Mutations in a nanobody against cold shock-like protein CspD

The target was the cold shock-like protein CspD from Gammaproteobacteria.

Target sequence: MHSGSVKWFNNAKGYGFIVCEEFNEDLFIHYSAIKVEGYKTLKAGQAVTFQVEPGKRGLHAIDITPVTTSQSDSPQQEEKGEVAQQKQTA

Starting nanobody (VHH), numbered sequentially along the chain: QVQLVESGGGLVQAGGSLTLSCVASGRTSSISTMGWFRQAPGKEREFVAAIIFELDHTNYADSVKGRFTISRDDAKNTVYLQMNSLKPEETAVYYCAAKSGWGTYDRAEAYEYWGQGTQVTVSS

In silico complex, binder last:
Amino acid sequence: MHSGSVKWFNNAKGYGFIVCEEFNEDLFIHYSAIKVEGYKTLKAGQAVTFQVEPGKRGLHAIDITPVTTSQSDSPQQEEKGEVAQQKQTA
Amino acid sequence: QVQLVESGGGLVQAGGSLTLSCVASGRTSSISTMGWFRQAPGKEREFVAAIIFELDHTNYADSVKGRFTISRDDAKNTVYLQMNSLKPEETAVYYCAAKSGWGTYDRAEAYEYWGQGTQVTVSS
């Protein structure tokens, strides 16, 4: 289990990178590795936890889970209301 | 097994423009990232720009954003650096570099192949 932050994520293309001080390289994100239900997006600066696996083009982050700290709270998801239902079902 | 050859350097007045080219040859199919670095006398090599081929992603050092553009012509195995509004402090040897990985595109120690460099001199 590792902790890091999103360097950037291209929501339209579904990929980006994580910066983590434990590694000497940025770690690749593919949207399919994001461990949330529904639409899989990330924001630059978003704190995440993840596992690491080797890939052809370097390290990949997998099992990526956004960290819901005060810095990572996004009002857009809470603004829709259905996100509150998600918290109730957890 | 990969050779990189830079060209396009020279003398230019401050405020001027140059386009650098880097032609890759050899076993280039494994290369996924190319970048430009520069080294002024007495300084360490510093990151200028990089392009990640499969992602079509470009990144720039803060000092050159908005003035420099990296681009690629994959039909010619060539990467370009368009440098506009050049400043005298940008006088340096500019190096093309290449590697097979996507991460760490902004760190010189991660690059596997290097060109010989091309001198850019910006006069005031």
């Amino acid at each position: 289990m590792h902790s890091g932050s999103v360097k950037w994520f291209n929501n339209a293309k579904g990929y980006g990178f994580i910066v983590c001080e434990e590694f000497n390289e940025d770690l690749f994100i593919h949207y399919s590795a994001i461990k949330v239900e529904g639409y899989k997006t990330l924001k630059a600066g978003q704190a995440v936890t993840f596992q690491v696996e080797p890939g052809k083009r370097g390290l990949h982050a997998i099992d990526i889970t956004p960290v819901t700290t005060s810095q990572s709270d996004s009002p857009q998801q809470e603004e829709k209301g259905e996100v509150a239902q998600q918290k109730q079902t957890a | 097994q990969v050779q990189l050859v830079e060209s396009g350097g020279g003398l230019v007045q401050a405020g001027g423009s140059l386009t650098l080219s880097c032609v890759a040859s050899g076993r280039t199919s494994s290369i996924s990232t190319m970048g430009w670095f520069r080294q002024a006398p007495g300084k360490e090599r510093e990151f200028v720009a990089a392009i990640i081929f499969e992602l079509d992603h470009t990144n720039y050092a803060d000092s050159v954003k908005g003035r420099f553009t990296i681009s690629r012509d994959d039909a010619k195995n060539t990467v370009y650096l368009q440098m506009n509004s050049l400043k005298p402090e940008e006088t340096a040897v500019y190096y093309c570099a290449a590697k097979s990985g996507w991460g760490t595109y902004d760190r010189a120690e991660a690059y596997e192949y290097w060109g010989q460099g091309t001198q850019v001199t910006v006069s005031s």

Nothing was measured in a lab: every structure was computed, and each effect was judged from the predicted interface.

The first candidate carried Glu54→Asp and Leu55→Val, shortening neighbouring side chains in the binder's CDR2. What they originally touched was unknown, because the starting design could not be placed reliably on the target. The candidate ranked lower than the start, which remained the best design so far. Its placement was also uncertain, so no contacts explained the drop.

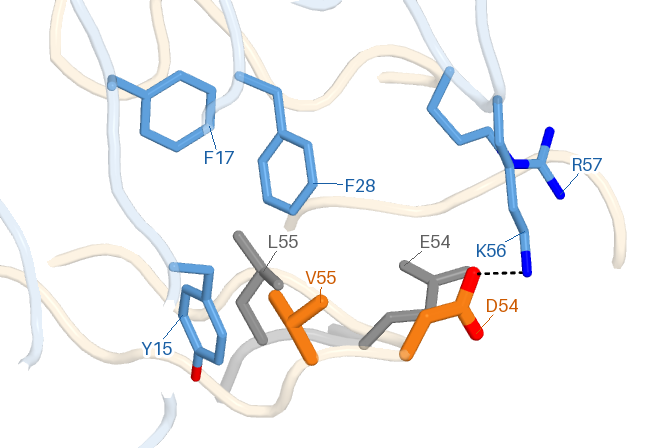
Binder Glu54→Asp and Leu55→Val, with old side chains in gray, new ones in orange, and target residues including Tyr15, Phe28 and Arg57 in blue. These views use one predicted model apiece and draw its polar contacts as dashes; the text goes by what most predictions agree on, which may be fewer bonds.

Arg107→Tyr replaced a positive charge in the binder's CDR3 with an aromatic ring, again at a position with no known partners. The ranking was essentially unchanged, and the mutation was not kept. No dependable binding geometry emerged with either residue.

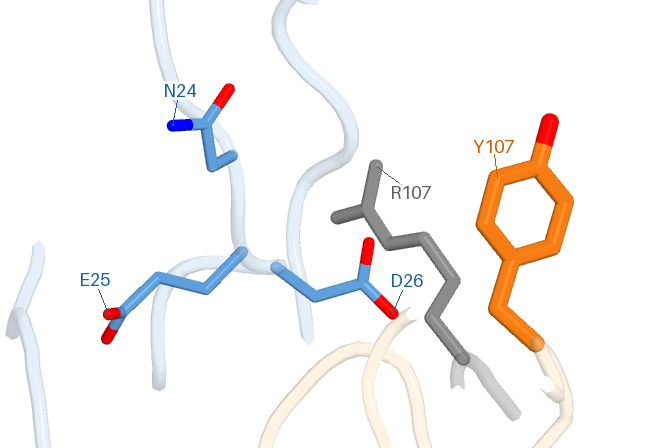
Binder Arg107→Tyr with target Asn24, Glu25 and Asp26.

The next candidate combined Leu55→Phe and His57→Tyr in CDR2. It was a poorer predicted binder than the start. Larger rings offer more surface for packing, but the model was too uncertain to show what they met.

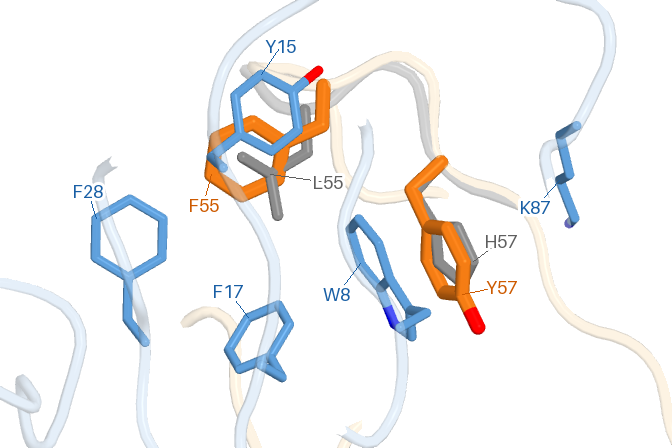
Binder Leu55→Phe and His57→Tyr near target Trp8, Tyr15, Phe17 and Phe28, with the old binder laid onto the new pose.

Leu55→Phe was then paired with Thr104→Asp, which added a negative charge to CDR3. This candidate came out behind the starting design. It had no settled position on the target, and the effects of the two mutations could not be separated.

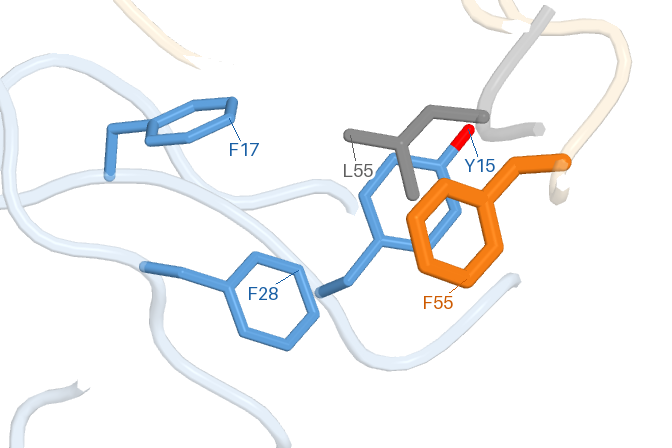
Binder Leu55→Phe with target Tyr15, Phe17 and Phe28.

Ser32→Arg put a long, positive side chain in CDR1, while Gly103→Thr put a branched one in CDR3. Together they were predicted to weaken binding relative to the start. Replacing glycine restricts a loop's backbone, which may have mattered, but there was no trustworthy complex in which to check.

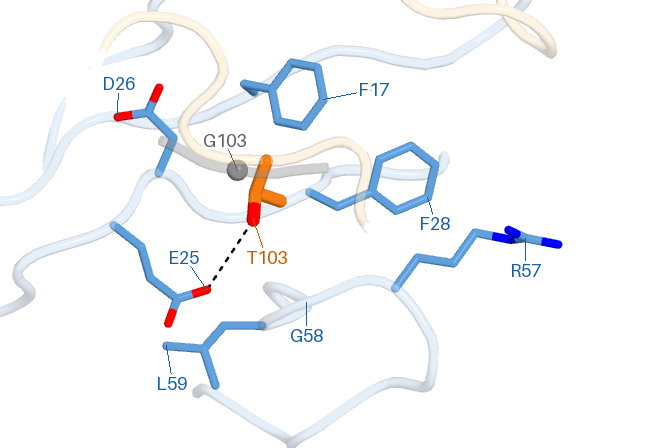
Binder Gly103→Thr with target residues including Glu25, Asp26, Phe28 and Arg57.

Gly103→Arg changed the same binder glycine alone. It ranked lower than the start, still without a clear placement. Both replacements tried here were consistent with a need for glycine's small size or flexibility, though only this one isolated the position.

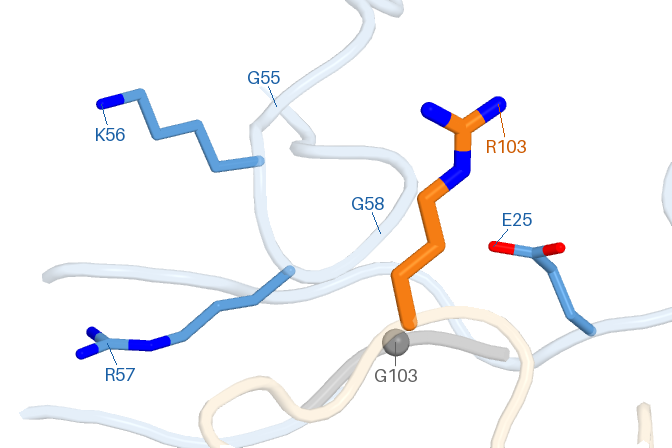
Binder Gly103→Arg near target Glu25, Lys56 and Arg57, with the old binder laid onto the new pose.

Glu112→Asp shortened an acidic CDR3 side chain while preserving its charge. The candidate came out about level with the start and was not carried forward. The complex stayed unresolved, leaving this residue's role open.

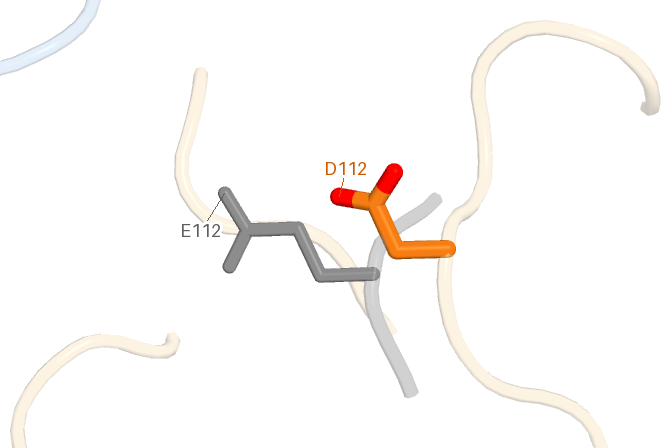
Binder Glu112→Asp, with no target residue close enough to be drawn.

Ser32→Asp and Leu55→Tyr added an acid to CDR1 and an aromatic ring to CDR2. The result was a poorer predicted binder than the start, which was still the best design so far. No reliable contacts were available to account for this.

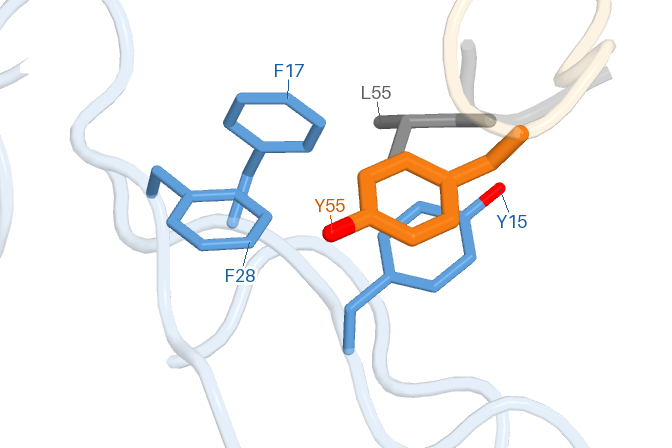
Binder Leu55→Tyr with target Tyr15, Phe17 and Phe28.

His57→Met in CDR2 came with Thr104→Ser in CDR3, neither old residue having any established contact. The candidate ranked far higher than the start and became the best design so far. The nanobody now had a well-defined position, with its Met57 lying against target Trp8 and Tyr15 and its Ser104 hydrogen bonding to the backbone of target Asp26. Flexible, nonpolar methionine plausibly suited these aromatic strand residues better than histidine, and serine may have fitted beside the target loop more easily without threonine's methyl group. Either mutation, or both, could have produced the gain.

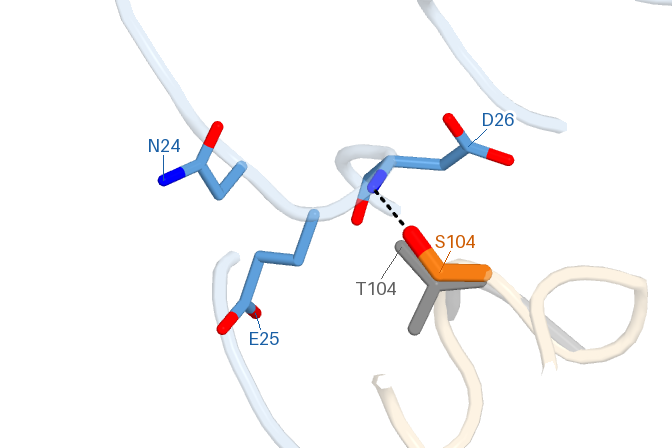
Binder Thr104→Ser near target Asn24, Glu25 and Asp26, with the old binder laid onto the new pose.

On this new background, Ile52→Trp and Met57→Gln were tried together. Binder Ile52 had rested against target Phe17, and binder Met57 against target Trp8 and Tyr15. The pair was predicted to weaken binding greatly, and the defined placement was lost. Tryptophan may have been too bulky for the space, or glutamine too polar for the aromatic surface.

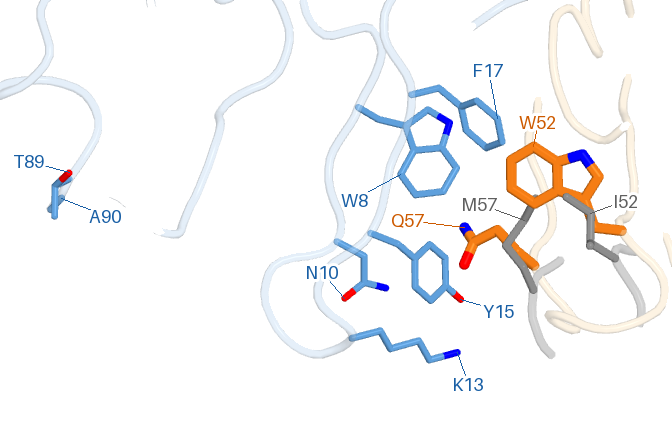
Binder Ile52→Trp and Met57→Gln with target residues including Trp8, Tyr15 and Phe17.

Another candidate carried Ser29→Thr and Leu55→Val. Binder Ser29 had only grazed target Arg57, whereas binder Leu55 had packed against target Tyr15 and Phe28 and used its backbone to hydrogen bond with that tyrosine. The candidate fell far behind the best design so far and could not be positioned reliably. Valine's shorter reach toward the rings was a plausible cause, although a contribution from the threonine was not excluded.

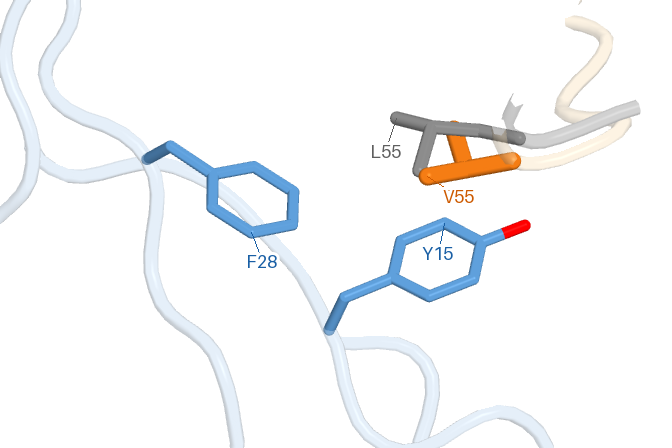
Binder Leu55→Val with target Tyr15 and Phe28.

Ser104→Asn and Tyr105→His changed adjacent CDR3 residues. The serine had bonded to the backbone of target Asp26, and the tyrosine had lain against target Trp8 and Phe17, hydrogen bonding to the former. This candidate ranked lower. Binder Asn104 bonded to the backbone of target Asn24 and Asp26 and touched Glu25, but binder His105 only brushed target Trp8. The backbone hydrogen bonds from binder Leu55 and Asp56 to target Tyr15 and Lys13, respectively, also disappeared. The added polar contacts apparently did not make up for the losses around the aromatic surface.

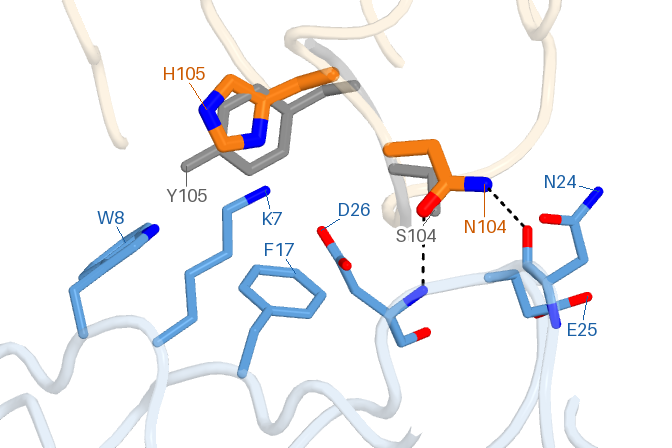
Binder Ser104→Asn and Tyr105→His with target residues including Trp8, Phe17, Asn24 and Asp26.

Tyr105→Phe removed the hydroxyl from the residue that had hydrogen bonded to target Trp8, and Arg107→His replaced one that had bonded to the backbone of target Asn24. The combination was a poorer predicted binder than the best design so far. Binder Phe105 retained only the packing with target Phe17, and binder His107 found no consistent partner. The loss of the hydroxyl, of arginine's reach, or of both probably explained the decline.

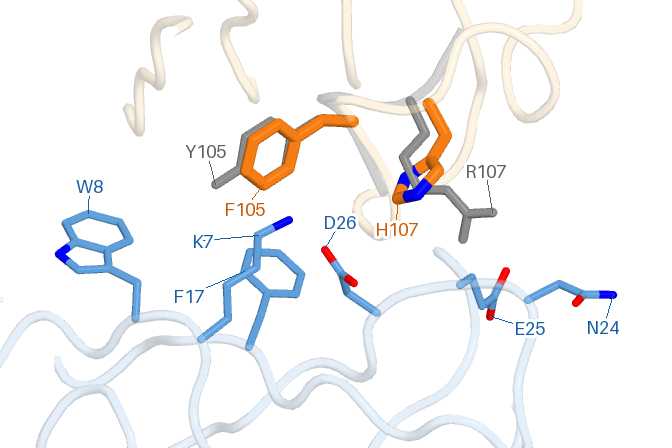
Binder Tyr105→Phe and Arg107→His with target residues including Trp8, Phe17 and Asn24.

Ser29→Gln was combined with Asp106→Gln. The serine had made glancing contact with target Arg57, while the aspartate had formed a salt bridge with target Lys7 despite sitting near the like charge of target Asp26. The candidate ranked far lower, with no dependable placement. If the change at binder position 106 was responsible, the salt bridge was worth more than any relief from repulsion.

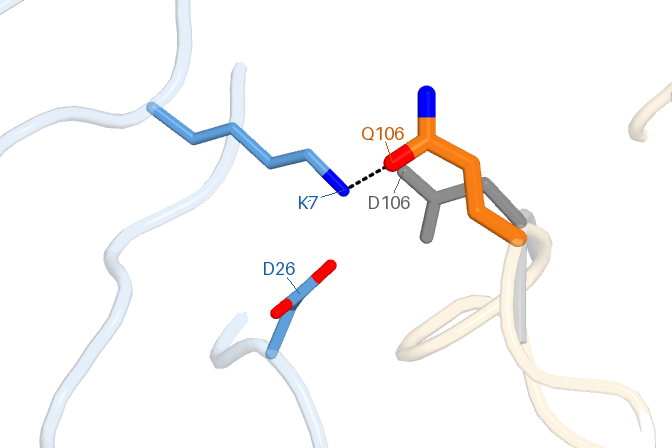
Binder Asp106→Gln with target Lys7 and Asp26.

Next came Gly101→Asp and Ser104→Thr, the latter restoring the starting residue. The glycine had scarcely reached target Arg57, and the serine had bonded to the backbone of target Asp26. Predicted binding weakened sharply, and the geometry became uncertain. The new acid may have been repelled by target Glu25, or threonine's methyl group may have crowded the loop.

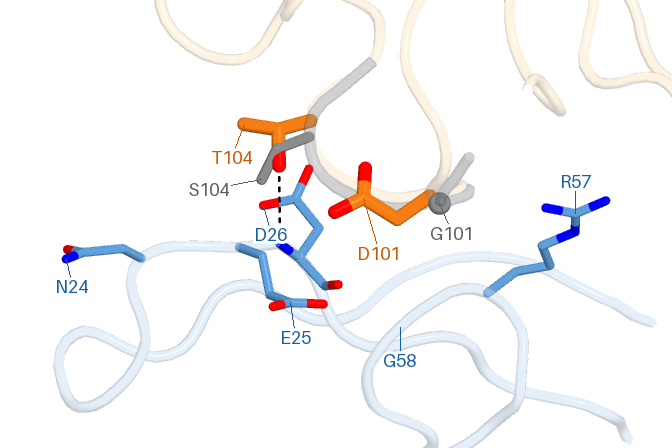
Binder Gly101→Asp and Ser104→Thr with target residues including Glu25, Asp26 and Arg57.

Gly101→His was tried alone, replacing the same glycine at the edge of target Arg57. It came out ahead in the prediction and joined Met57 and Ser104 in the best design so far. Binder His101 hydrogen bonded to target Glu25 and packed against Glu25, Arg57 and Gly58. Its polar ring probably filled space between two target loops while giving the acid a partner.

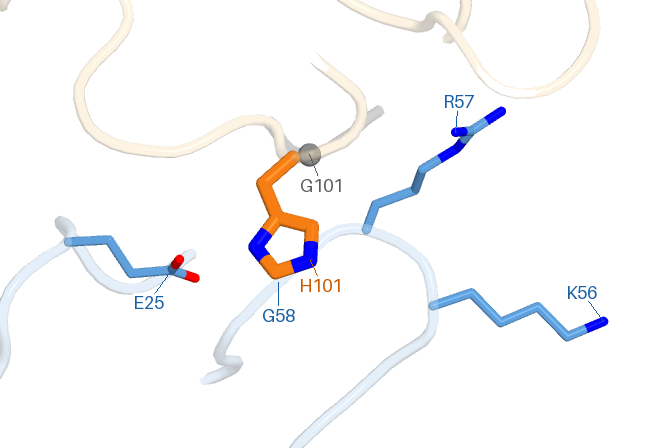
Binder Gly101→His with target Glu25, Lys56, Arg57 and Gly58.

Ser32→Asp and Asp56→Thr followed. Binder Ser32 had leaned on target Arg57, and the backbone of binder Asp56 had hydrogen bonded to target Lys13. This was a better predicted binder, and both mutations were carried forward. Binder Asp32 kept the packing and added a salt bridge to target Arg57, while binder Thr56 preserved the backbone bond. The charge pair was a likely contributor, but was not isolated. Ser32→Asp had earlier ranked lower alongside Leu55→Tyr, suggesting that the accompanying residues mattered.

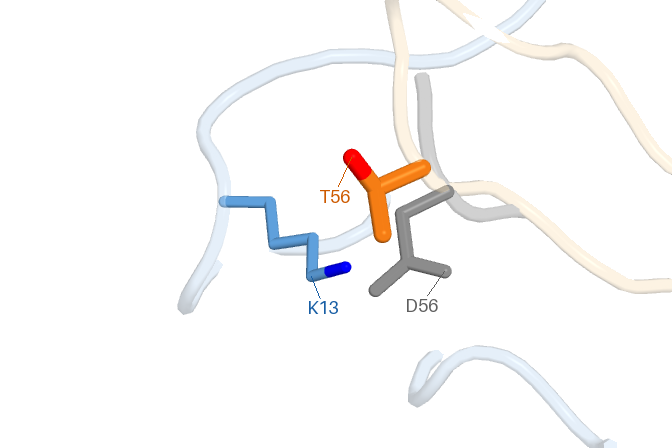
Binder Asp56→Thr with target Lys13.

Ser104→Lys placed a positive side chain where serine had touched target Glu25 and bonded to the backbone of target Asp26. It ranked far lower than the best design so far. The lysine formed a salt bridge with target Asp26 and lay against Asn24 and Glu25, but the nanobody shifted. Binder Asp32 and Glu54 lost their salt bridges to target Arg57, and binder Leu55 lost its backbone bond to target Tyr15. In exchange, target Arg57 gained a bond to the backbone of binder Ser29 and packing with binder Glu54, and the leucine reached target Phe17. Accommodating the long side chain seemed to cost more than these contacts returned.

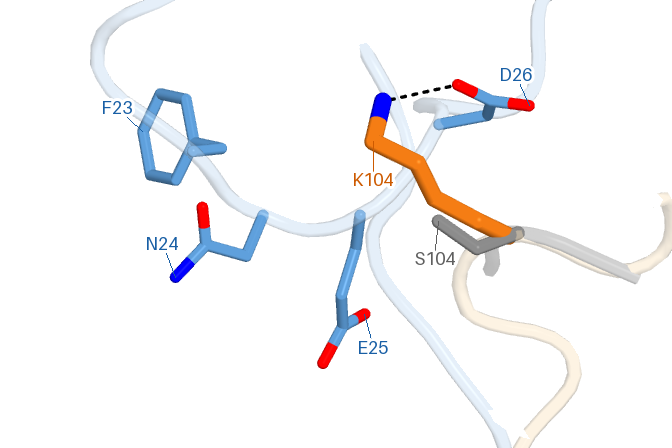
Binder Ser104→Lys near target Asn24, Glu25 and Asp26, with the old binder laid onto the new pose.

Asp32→Phe and Leu55→Ala replaced the acid paired with target Arg57 and trimmed the leucine that had covered target Tyr15 and Phe28. The candidate came out far behind, and its position on the target was unclear. Removing a charge pair and hydrophobic packing together was the likely reason, with the share of each unknown.

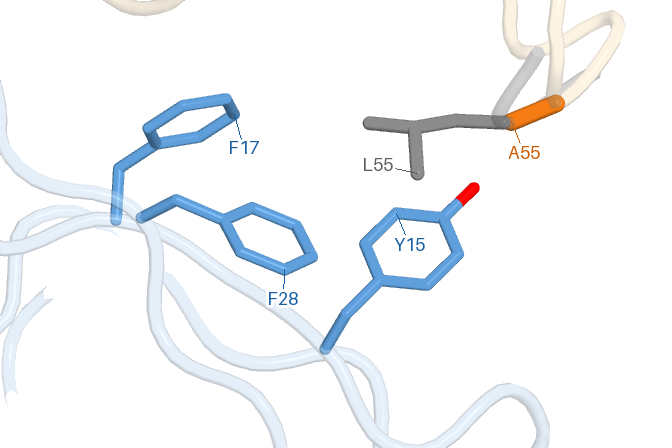
Binder Leu55→Ala near target Tyr15, Phe17 and Phe28, with the variant laid onto the earlier design's pose.

The best design overall carried Ser32→Asp, Asp56→Thr, His57→Met, Gly101→His and Thr104→Ser. It ranked far higher than the start, and its interface was predicted with confidence.

Final sequence: QVQLVESGGGLVQAGGSLTLSCVASGRTSSIDTMGWFRQAPGKEREFVAAIIFELTMTNYADSVKGRFTISRDDAKNTVYLQMNSLKPEETAVYYCAAKSHWGSYDRAEAYEYWGQGTQVTVSS

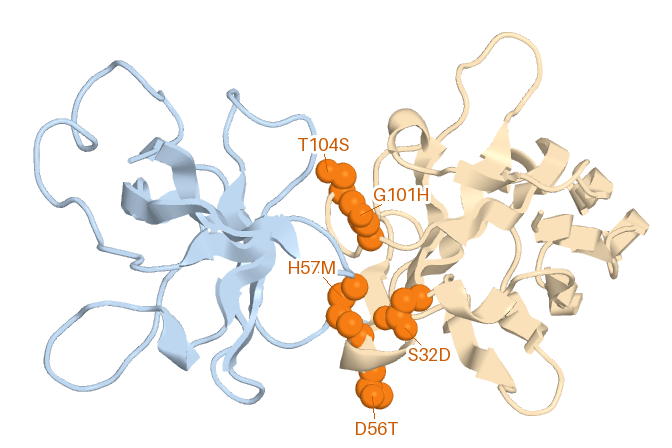
The whole final complex, with the target in pale blue, the binder in pale orange and side chains that differ from the start as orange spheres.

The predictions favored a binder that covered the aromatic residues on the target's strands with nonpolar or aromatic side chains. Binder Leu55 met target Tyr15 and Phe28, binder Met57 met target Trp8 and Tyr15, and binder Tyr105 met target Trp8 and Phe17 while also hydrogen bonding to the tryptophan. Binder Trp102, never varied, lay against target Phe17, Phe28 and Arg57.

Around that patch, they favored matched charges and hydrogen bonds. Target Arg57 paired with the binder's acidic Asp32 and Glu54 and bonded to the binder's backbone at Ser30, Ser100 and Trp102. Target Lys7 paired with binder Asp106, and target Lys13 with the backbone of binder Thr56. The target's acidic Glu25 and Asp26 were best served by a polar ring at binder position 101 and a small serine at 104.

The predictions argued most directly against arginine in place of binder Gly103, and against lysine at 104 despite its complementary charge. On the less certain evidence of paired mutations, they also favored avoiding shorter or aromatic replacements for binder Leu55, extra bulk at 52 or 104, a polar residue at 57, an acid at 101, and the loss of Tyr105 or of the acids at 32 and 106.